# Editing a minibinder against cytochrome c

This site on cytochrome c poses a mixed chemical problem. A binder must satisfy the backbone hydrogen-bonding groups of a strand, accommodate an acidic turn beside it, and fit against both aromatic side chains on helices and a proline-rich loop.

Target sequence: MKFRYAIALPVAALLSSCGQQPEVSMKDFMAKQVQPTAQTYWDAVQFINDETGVHDIYPKTDADWEKTRKAAEDMRKFGELLQTDAYAKGRNPDWKQFAQGLVDISKQAEQAAKDKSADKVFEVGGTMYSVCSACHTIYPPPVPASTPIPNTGGAPG

Starting binder, 93 residues: MLTLSEALDLVEDSGDPVVIEFPPDDDDDDDDAIAVVTKDPDGNLIITFYPNDFYFDDDDILRKLRQLLADRDRRIVKVKRNGPYLQVYIPPR

Predicted structure:
């Protein structure tokens, strides 16, 4: 009769346990993991000006700040994963330089959330976008962006 | 070439997104913002500006945008900075 242990299944632990990892395509990795995680970080802070005045949106609860911190932590891990042979083998050396740039800015992004500084989260989020954009200029993603990214859906001239 | 006003009209009529460079036909080749015009469910046109390294100042973007819209019977009702994005809301005609 007795039941129920919560089934704790941290799926992410499976990726690191055997030394050989299942290949996740670059397309799926960017579209299903990287982009939504970055978007979570970017959505944390918004400044709105309309006819009623200025309205600021920012993390307010400890849970909000932890969600923001976790997104930055995951972005750092993605930058590290991009440097492994699974993703970096056969690419020019600048691939790892771009990925290291993501690692570095993601550490700052995590610290901004730990500091509970909406201004820092906003500023670092903008820099993180520039890091993504710089890499995508050289290594354009094959997947149409699920959120607005430069060069989506343009009309011909 | 597609002007800002033509892009707004096209998106309003079709509902399909349009990508533009901003300011259009301006002097600087690397300072232009990248923007996408979309339509929300309420019929508002949303211009989403994507920053580049050379053009960070929202006030400059908004000043130029207001200038371009002044002769077209369009107005801005809302400005939102959402993370790296500047979003500008323009109601339907």
């Amino acid at each position: 009769m007795k039941f129920r242990y919560a089934i704790a299944l941290p799926v992410a632990a499976l990726l690191s346990s055997c030394g050989q990892q299942p290949e996740v395509s670059m397309k799926d990795f960017m579209a299903k993991q990287v982009q939504p995680t970055a978007q979570t970080y970017w959505d944390a802070v918004q400044f709105i000006n309309d006819e009623t005045g200025v309205h600021d949106i920012y993390p307010k609860t400890d849970a909000d700040w932890e969600k923001t911190r976790k997104a930055a932590e995951d972005m750092r891990k993605f930058g590290e994963l991009l440097q492994t042979d699974a993703y970096a083998k056969g690419r020019n050396p600048d691939w790892k330089q771009f990925a290291q740039g993501l690692v570095d800015i993601s550490k700052q992004a995590e610290q901004a959330a730990k500091d509970k500084s909406a201004d820092k989260v906003f500023e670092v989020g903008g820099t993180m976008y520039s890091v993504c954009s710089a890499c995508h200029t050289i290594y354009p993603p094959p997947v149409p962006a699920s959120t607005p990214i430069p060069n989506t859906g343009g009309a011909p001239g | 070439m597609l002007t800002l006003s033509e892009a707004l009209d096209l998106v309003e009529d079709s509902g399909d997104p349009v990508v533009i460079e901003f300011p259009p036909d301006d002097d600087d080749d690397d300072d232009d913002a990248i923007a996408v015009v979309t339509k929300d469910p309420d019929g508002n046109l949303i211009i989403t500006f994507y920053p580049n390294d050379f053009y960070f100042d929202d006030d400059d973007i908004l000043r130029k945008l207001r200038q371009l819209l002044a002769d077209r019977d369009r107005r801005i009702v809302k400005v939102k900075r959402n993370g790296p994005y500047l979003q500008v809301y323009i109601p339907p005609r």

Every structure and change in binding described here is computed, not measured. Each design is made from and compared with the parent sequence, the best one so far. All edits are in the binder.

## V77E

Binder V77, on strand 4, only grazes target D50 and E51. Is the interaction with the target likely to be reinforced by V77E?

Prediction: No, it is likely undermined, and V77 stays. The variant has no reliable bound structure, but a new carboxylate could be repelled by the two acidic target residues.

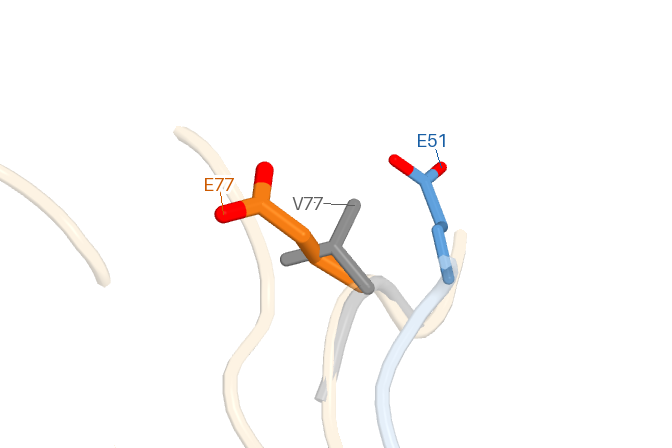
V77E near target E51, overlaid on the parent pose, with the old side chain gray, the new one orange and the target blue. The close-ups each come from a single predicted structure, whose polar contacts are dashed; a bond that most other predictions lack is treated as absent in the text.

## K78V and K80M

Both binder lysines sit on strand 4 and rest against target I48, and K78 also meets target D50. What is the expected binding outcome of K78V with K80M?

Prediction: Probably greatly diminished binding, so both lysines stay. No dependable pose emerges. Removing two positive charges near an acidic turn may be costly, though the effects of the edits cannot be separated.

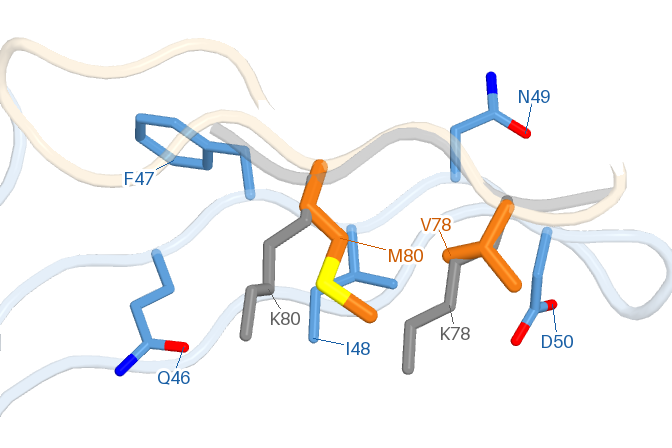
K78V and K80M overlaid on the parent pose, beside target Q46, F47, I48, N49 and D50.

## Y50G

Binder loop residue Y50 lies against target Y129 and P148 and hydrogen-bonds to that proline's backbone. Would the Y50G variant outcompete the parent sequence for the target?

Prediction: No, plausibly it would lose, and Y50 is kept. Its placement is uncertain, but glycine has neither ring nor hydroxyl to offer, and it may also loosen the loop.

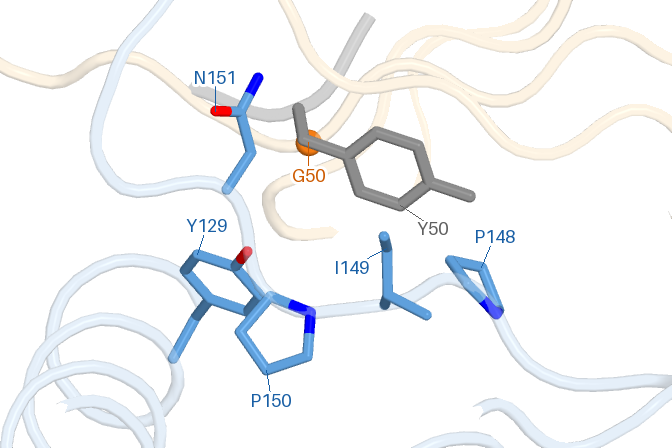
Y50G with target Y129 and P148 through N151.

## Y50H and K80E

Binder Y50 spans target Y129 and P148, while binder K80 leans on target I48. Would Y50H with K80E be a step backward for this binder?

Prediction: Yes, modelled binding worsens sharply, and neither edit is kept. No trustworthy pose is available. The smaller ring, the reversed charge or both could be responsible.

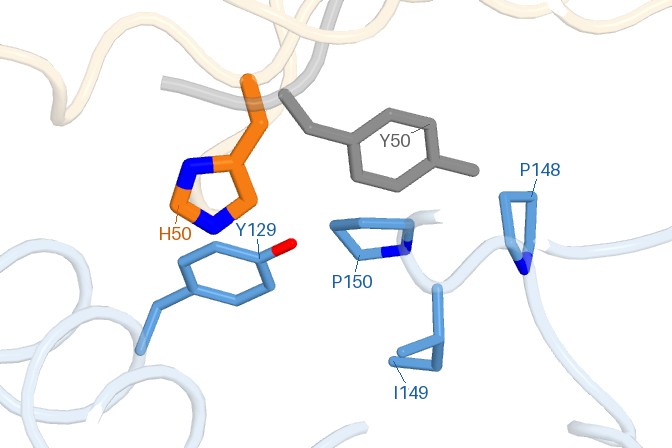
Y50H overlaid on the parent pose, with target Y129, P148, I149 and P150.

## K80E and R81N

Binder K80 touches target I48. Its strand neighbor R81 pairs backbone to backbone with target F47 and contacts both target F47 and F122. Are K80E and R81N likely to reinforce the interaction?

Prediction: No, it is likely badly undermined, and the parent sequence stands. The variant cannot be placed reliably. The pair makes strand 4 considerably more negative, which may suit this site poorly, but neither edit can be blamed alone.

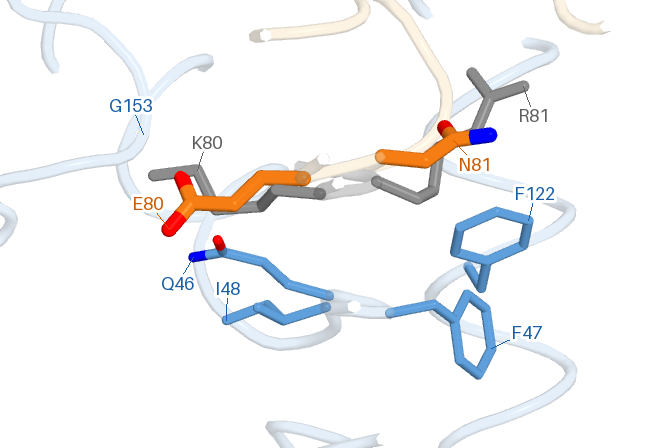
K80E and R81N with target Q46, F47, I48 and F122.

## K78P and R81E

Binder K78 lies against target I48 and D50, and binder R81 against target F47 and F122. What is the expected binding outcome of K78P with R81E?

Prediction: Probably much weaker binding, so the pair is dropped. The bound arrangement is unresolved. Proline lacks a backbone NH and tends to distort strands, so it may disturb the strand that pairs with the target, although this design does not isolate it.

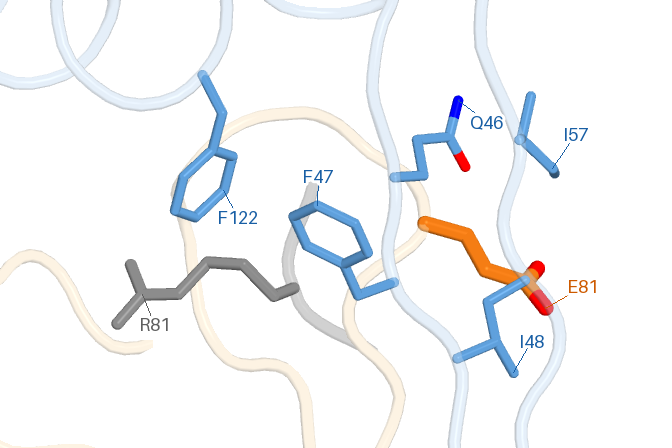
R81E overlaid on the parent pose, near target F47, I48, I57 and F122.

## V19L

Binder V19, on strand 1, has no consistent contact with the target. Would the V19L variant outcompete the parent sequence?

Prediction: Plausibly not; they look evenly matched, and V19 stays. The longer leucine just brushes target P148, apparently too lightly to matter.

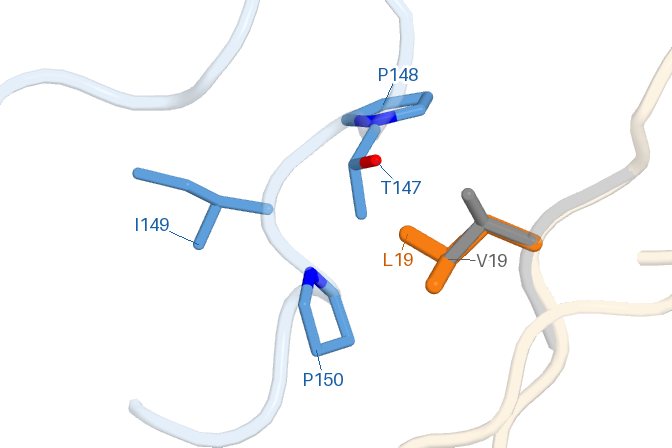
V19L beside target T147 through P150, with the parent binder overlaid on the new pose.

## K80L and N82L

Along strand 4, binder K80 meets target I48 and binder N82 meets target Q46. Would K80L with N82L be a step backward?

Prediction: Yes, expected binding falls steeply, and both edits are discarded. No convincing pose is found. Leucine might seem a natural partner for target I48, but one or both binder positions may need a polar group.

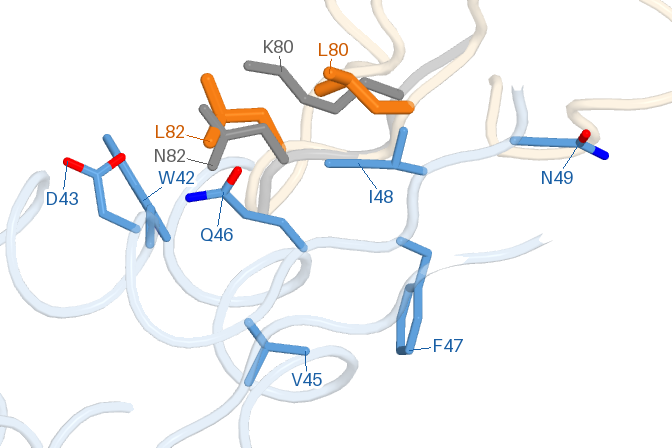
K80L and N82L overlaid on the parent pose, near target W42, D43, Q46 and I48.

## V79T and Q87L

Binder V79, on strand 4, shares a backbone hydrogen bond with target N49. Binder Q87, on strand 5, makes no lasting target contact. Is the interaction likely to be reinforced by V79T with Q87L?

Prediction: Yes, likely reinforced, and both edits enter the parent sequence. T79 keeps the backbone bond, while L87 now rests on target P150. Covering the nonpolar proline ring is a plausible source of the gain, although threonine, which suits strands, may contribute too.

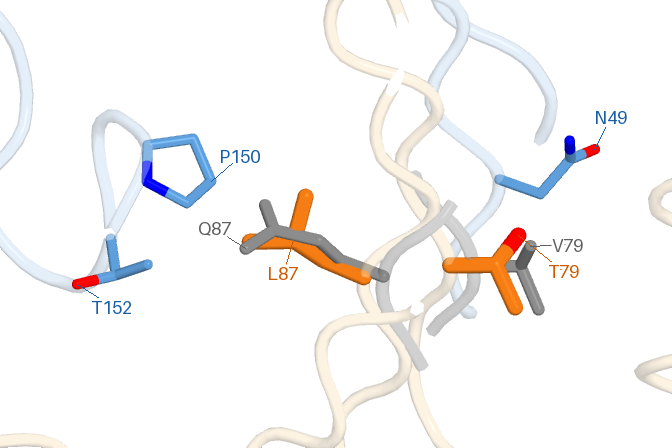
V79T and Q87L with target N49, P150 and T152.

## K80E and L87I

In the new parent sequence, binder K80 contacts target I48 and also hydrogen-bonds to the backbone of target N151. Binder L87 touches target P150. What is the expected binding outcome of K80E with L87I?

Prediction: Probably severely diminished binding, so K80 and L87 remain. E80 and I87 still reach target I48 and P150, respectively, but the bond to target N151 disappears and binder P51 leaves target Y129. Unlike lysine, a glutamate side chain cannot donate a hydrogen bond to a backbone carbonyl. That may explain the loss, though isoleucine's different branching could also matter.

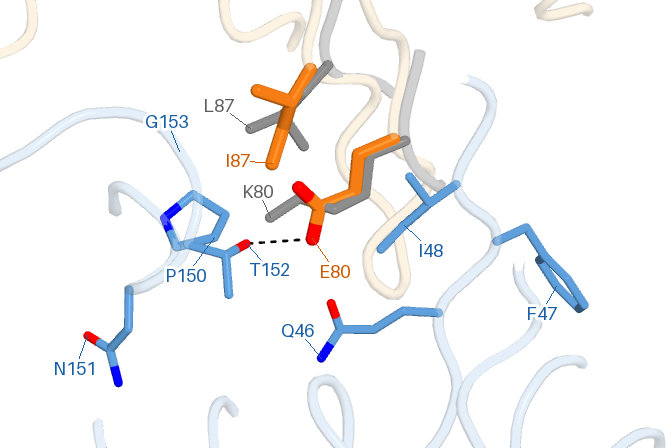
K80E and L87I near target I48, P150 and N151.

## Y85D

Binder Y85, on strand 5, nestles against target Y129 and P150. Would the Y85D variant outcompete the parent sequence for the target?

Prediction: No, plausibly it would lose by a wide margin, and Y85 stays. Its contacts cannot be assigned with confidence. A short, charged aspartate is probably a poor substitute for a broad ring beside tyrosine and proline.

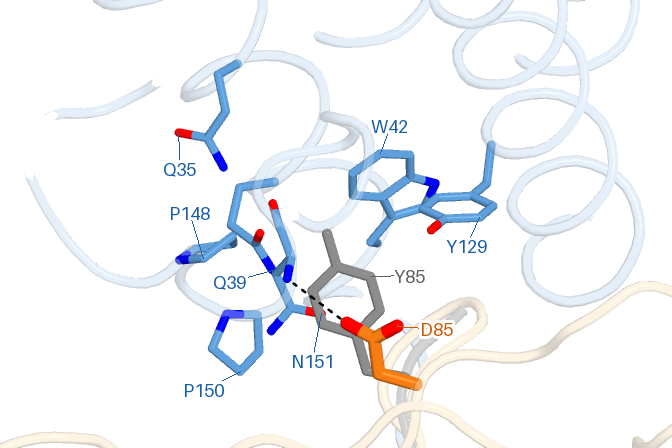
Y85D near target Q39, W42, Y129 and P150.

## I46M and K80E

Binder I46, on strand 3, has no regular target partner, whereas binder K80 engages target I48 and the target N151 backbone. Would I46M with K80E be a step backward for this binder?

Prediction: Yes, computed binding worsens greatly, and the parent sequence is retained. No reliable pose results. K80E has now accompanied large losses alongside several different edits, making it the likelier cause, though I46M could disturb the binder's own fold.

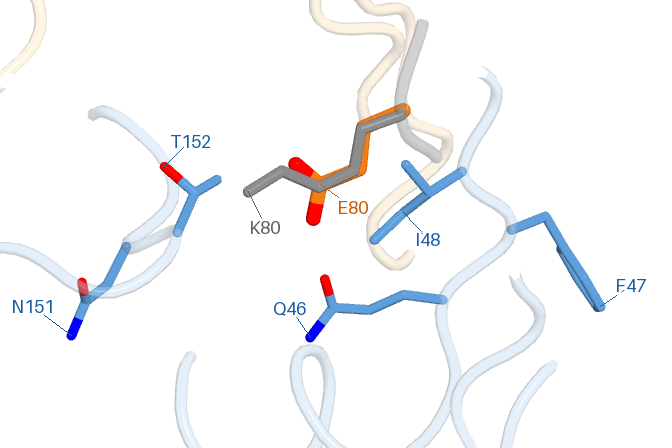
K80E with target Q46, F47, I48, N151 and T152.

## R81E and P84A

Binder R81 bonds to the backbone of target F47 and lies against target F47 and F122. Binder P84, in the loop between strands 4 and 5, touches target W42 and Y129. Are R81E and P84A likely to reinforce the interaction?

Prediction: Yes, it is likely reinforced, and both edits are carried forward. E81 keeps the backbone bond and the contact with target F122 but no longer packs against target F47. A84 meets the same two rings as the proline.

The pose also shifts. Binder N52 now touches target G126 and bonds to its backbone, and binder N82 trades a hydrogen bond with target D43 for contact with target W42. Binder V36 and P51 part from target T147 and Y129, respectively. Removing the rigid proline may let the binder settle differently, but the credit belongs to the pair.

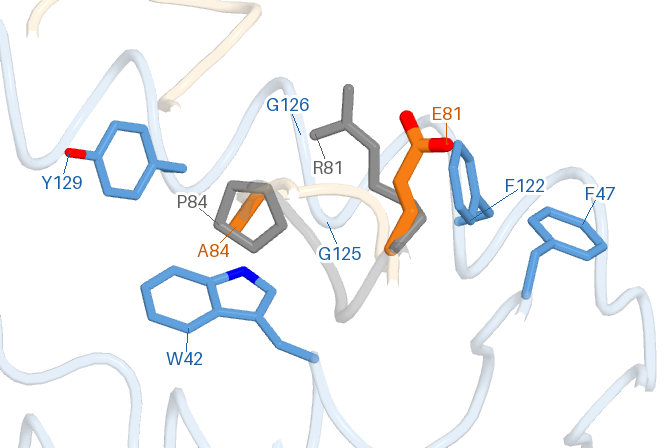
R81E and P84A with target W42, F47, F122, G126 and Y129.

## R72S and A84P

Binder loop residue R72 makes no sustained target contact, and binder A84 sits against target W42 and Y129. What is the expected binding outcome of R72S with A84P?

Prediction: Probably diminished binding, so R72 and A84 stay. S72 gains no steady partner, and P84 touches both rings, yet much of the previous shift reverses. Binder N52 leaves target G126, and binder N82 returns from target W42 to D43. Binder P51 regains target Y129, and binder E81 packs against target F47. This suggests that position 84 steers the pose and that alanine suits it better, although R72S may play a part.

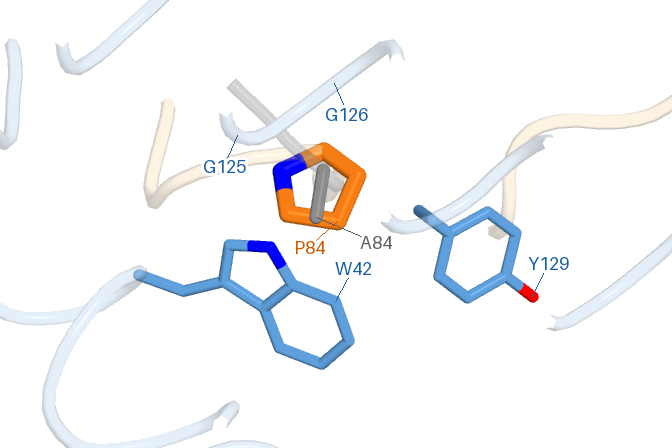
A84P with target W42, G125, G126 and Y129.

## E81A

Binder E81 pairs with the backbone of target F47 and leans on target F122. Would the E81A variant outcompete the parent sequence?

Prediction: Yes, plausibly it would, and A81 is adopted. The backbone bond survives, the contact with target F122 goes, and binder T48 and Y50 both gain contact with target P150. A long side chain thus seems unnecessary here. Alanine may avoid the cost of holding a carboxylate beside phenylalanine rings and allow a closer fit elsewhere.

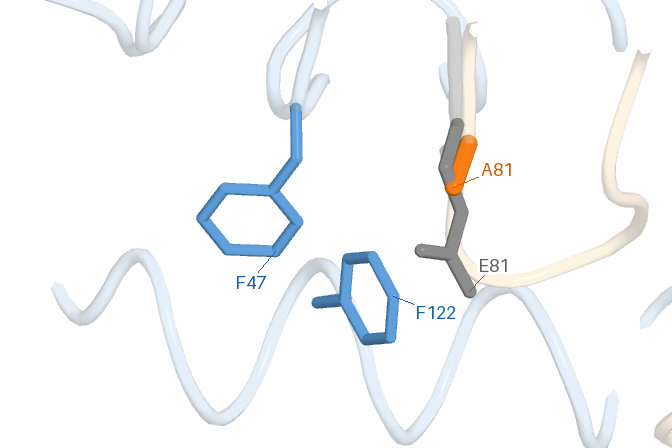
E81A with target F47 and F122.

## What this target wants from a binder

The best design carries V79T, R81A, P84A and Q87L. It is predicted to bind far better than the starting binder, and its interface is modelled with confidence.

Final sequence: MLTLSEALDLVEDSGDPVVIEFPPDDDDDDDDAIAVVTKDPDGNLIITFYPNDFYFDDDDILRKLRQLLADRDRRIVKTKANGAYLLVYIPPR

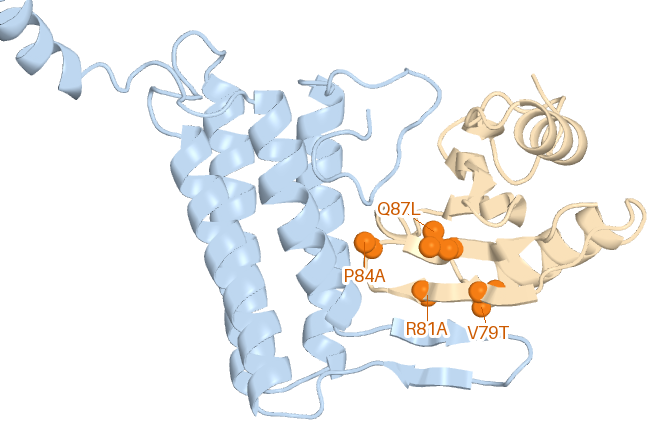
The whole final complex, with the target pale blue, the binder pale orange and the side chains that differ from the start as orange spheres.

The predictions favor a binder strand that pairs with the target's, joining the backbones of binder T79 and A81 to target N49 and F47. Alanine does better than glutamate at binder position 81. Lysines are favored at binder positions 78 and 80, against target D50 and I48, though neither is ever edited alone. Nearby, binder R75 forms a salt bridge with target E51.

Around the target's rings, the predictions favor aromatic and nonpolar partners. Tyrosine suits binder position 50, against target Y129 and P150 and bonded to the target P148 backbone. It also suits position 85, against target P150 and bonded to target Q39. Paired edits support leucine at binder position 87 and a small alanine at 84, beside target W42 and Y129.

The predictions disfavor an acid at binder position 77 or 85 and glycine at 50. On the evidence of paired edits, they also argue against proline at 78 or 84 and, most consistently, against replacing binder K80.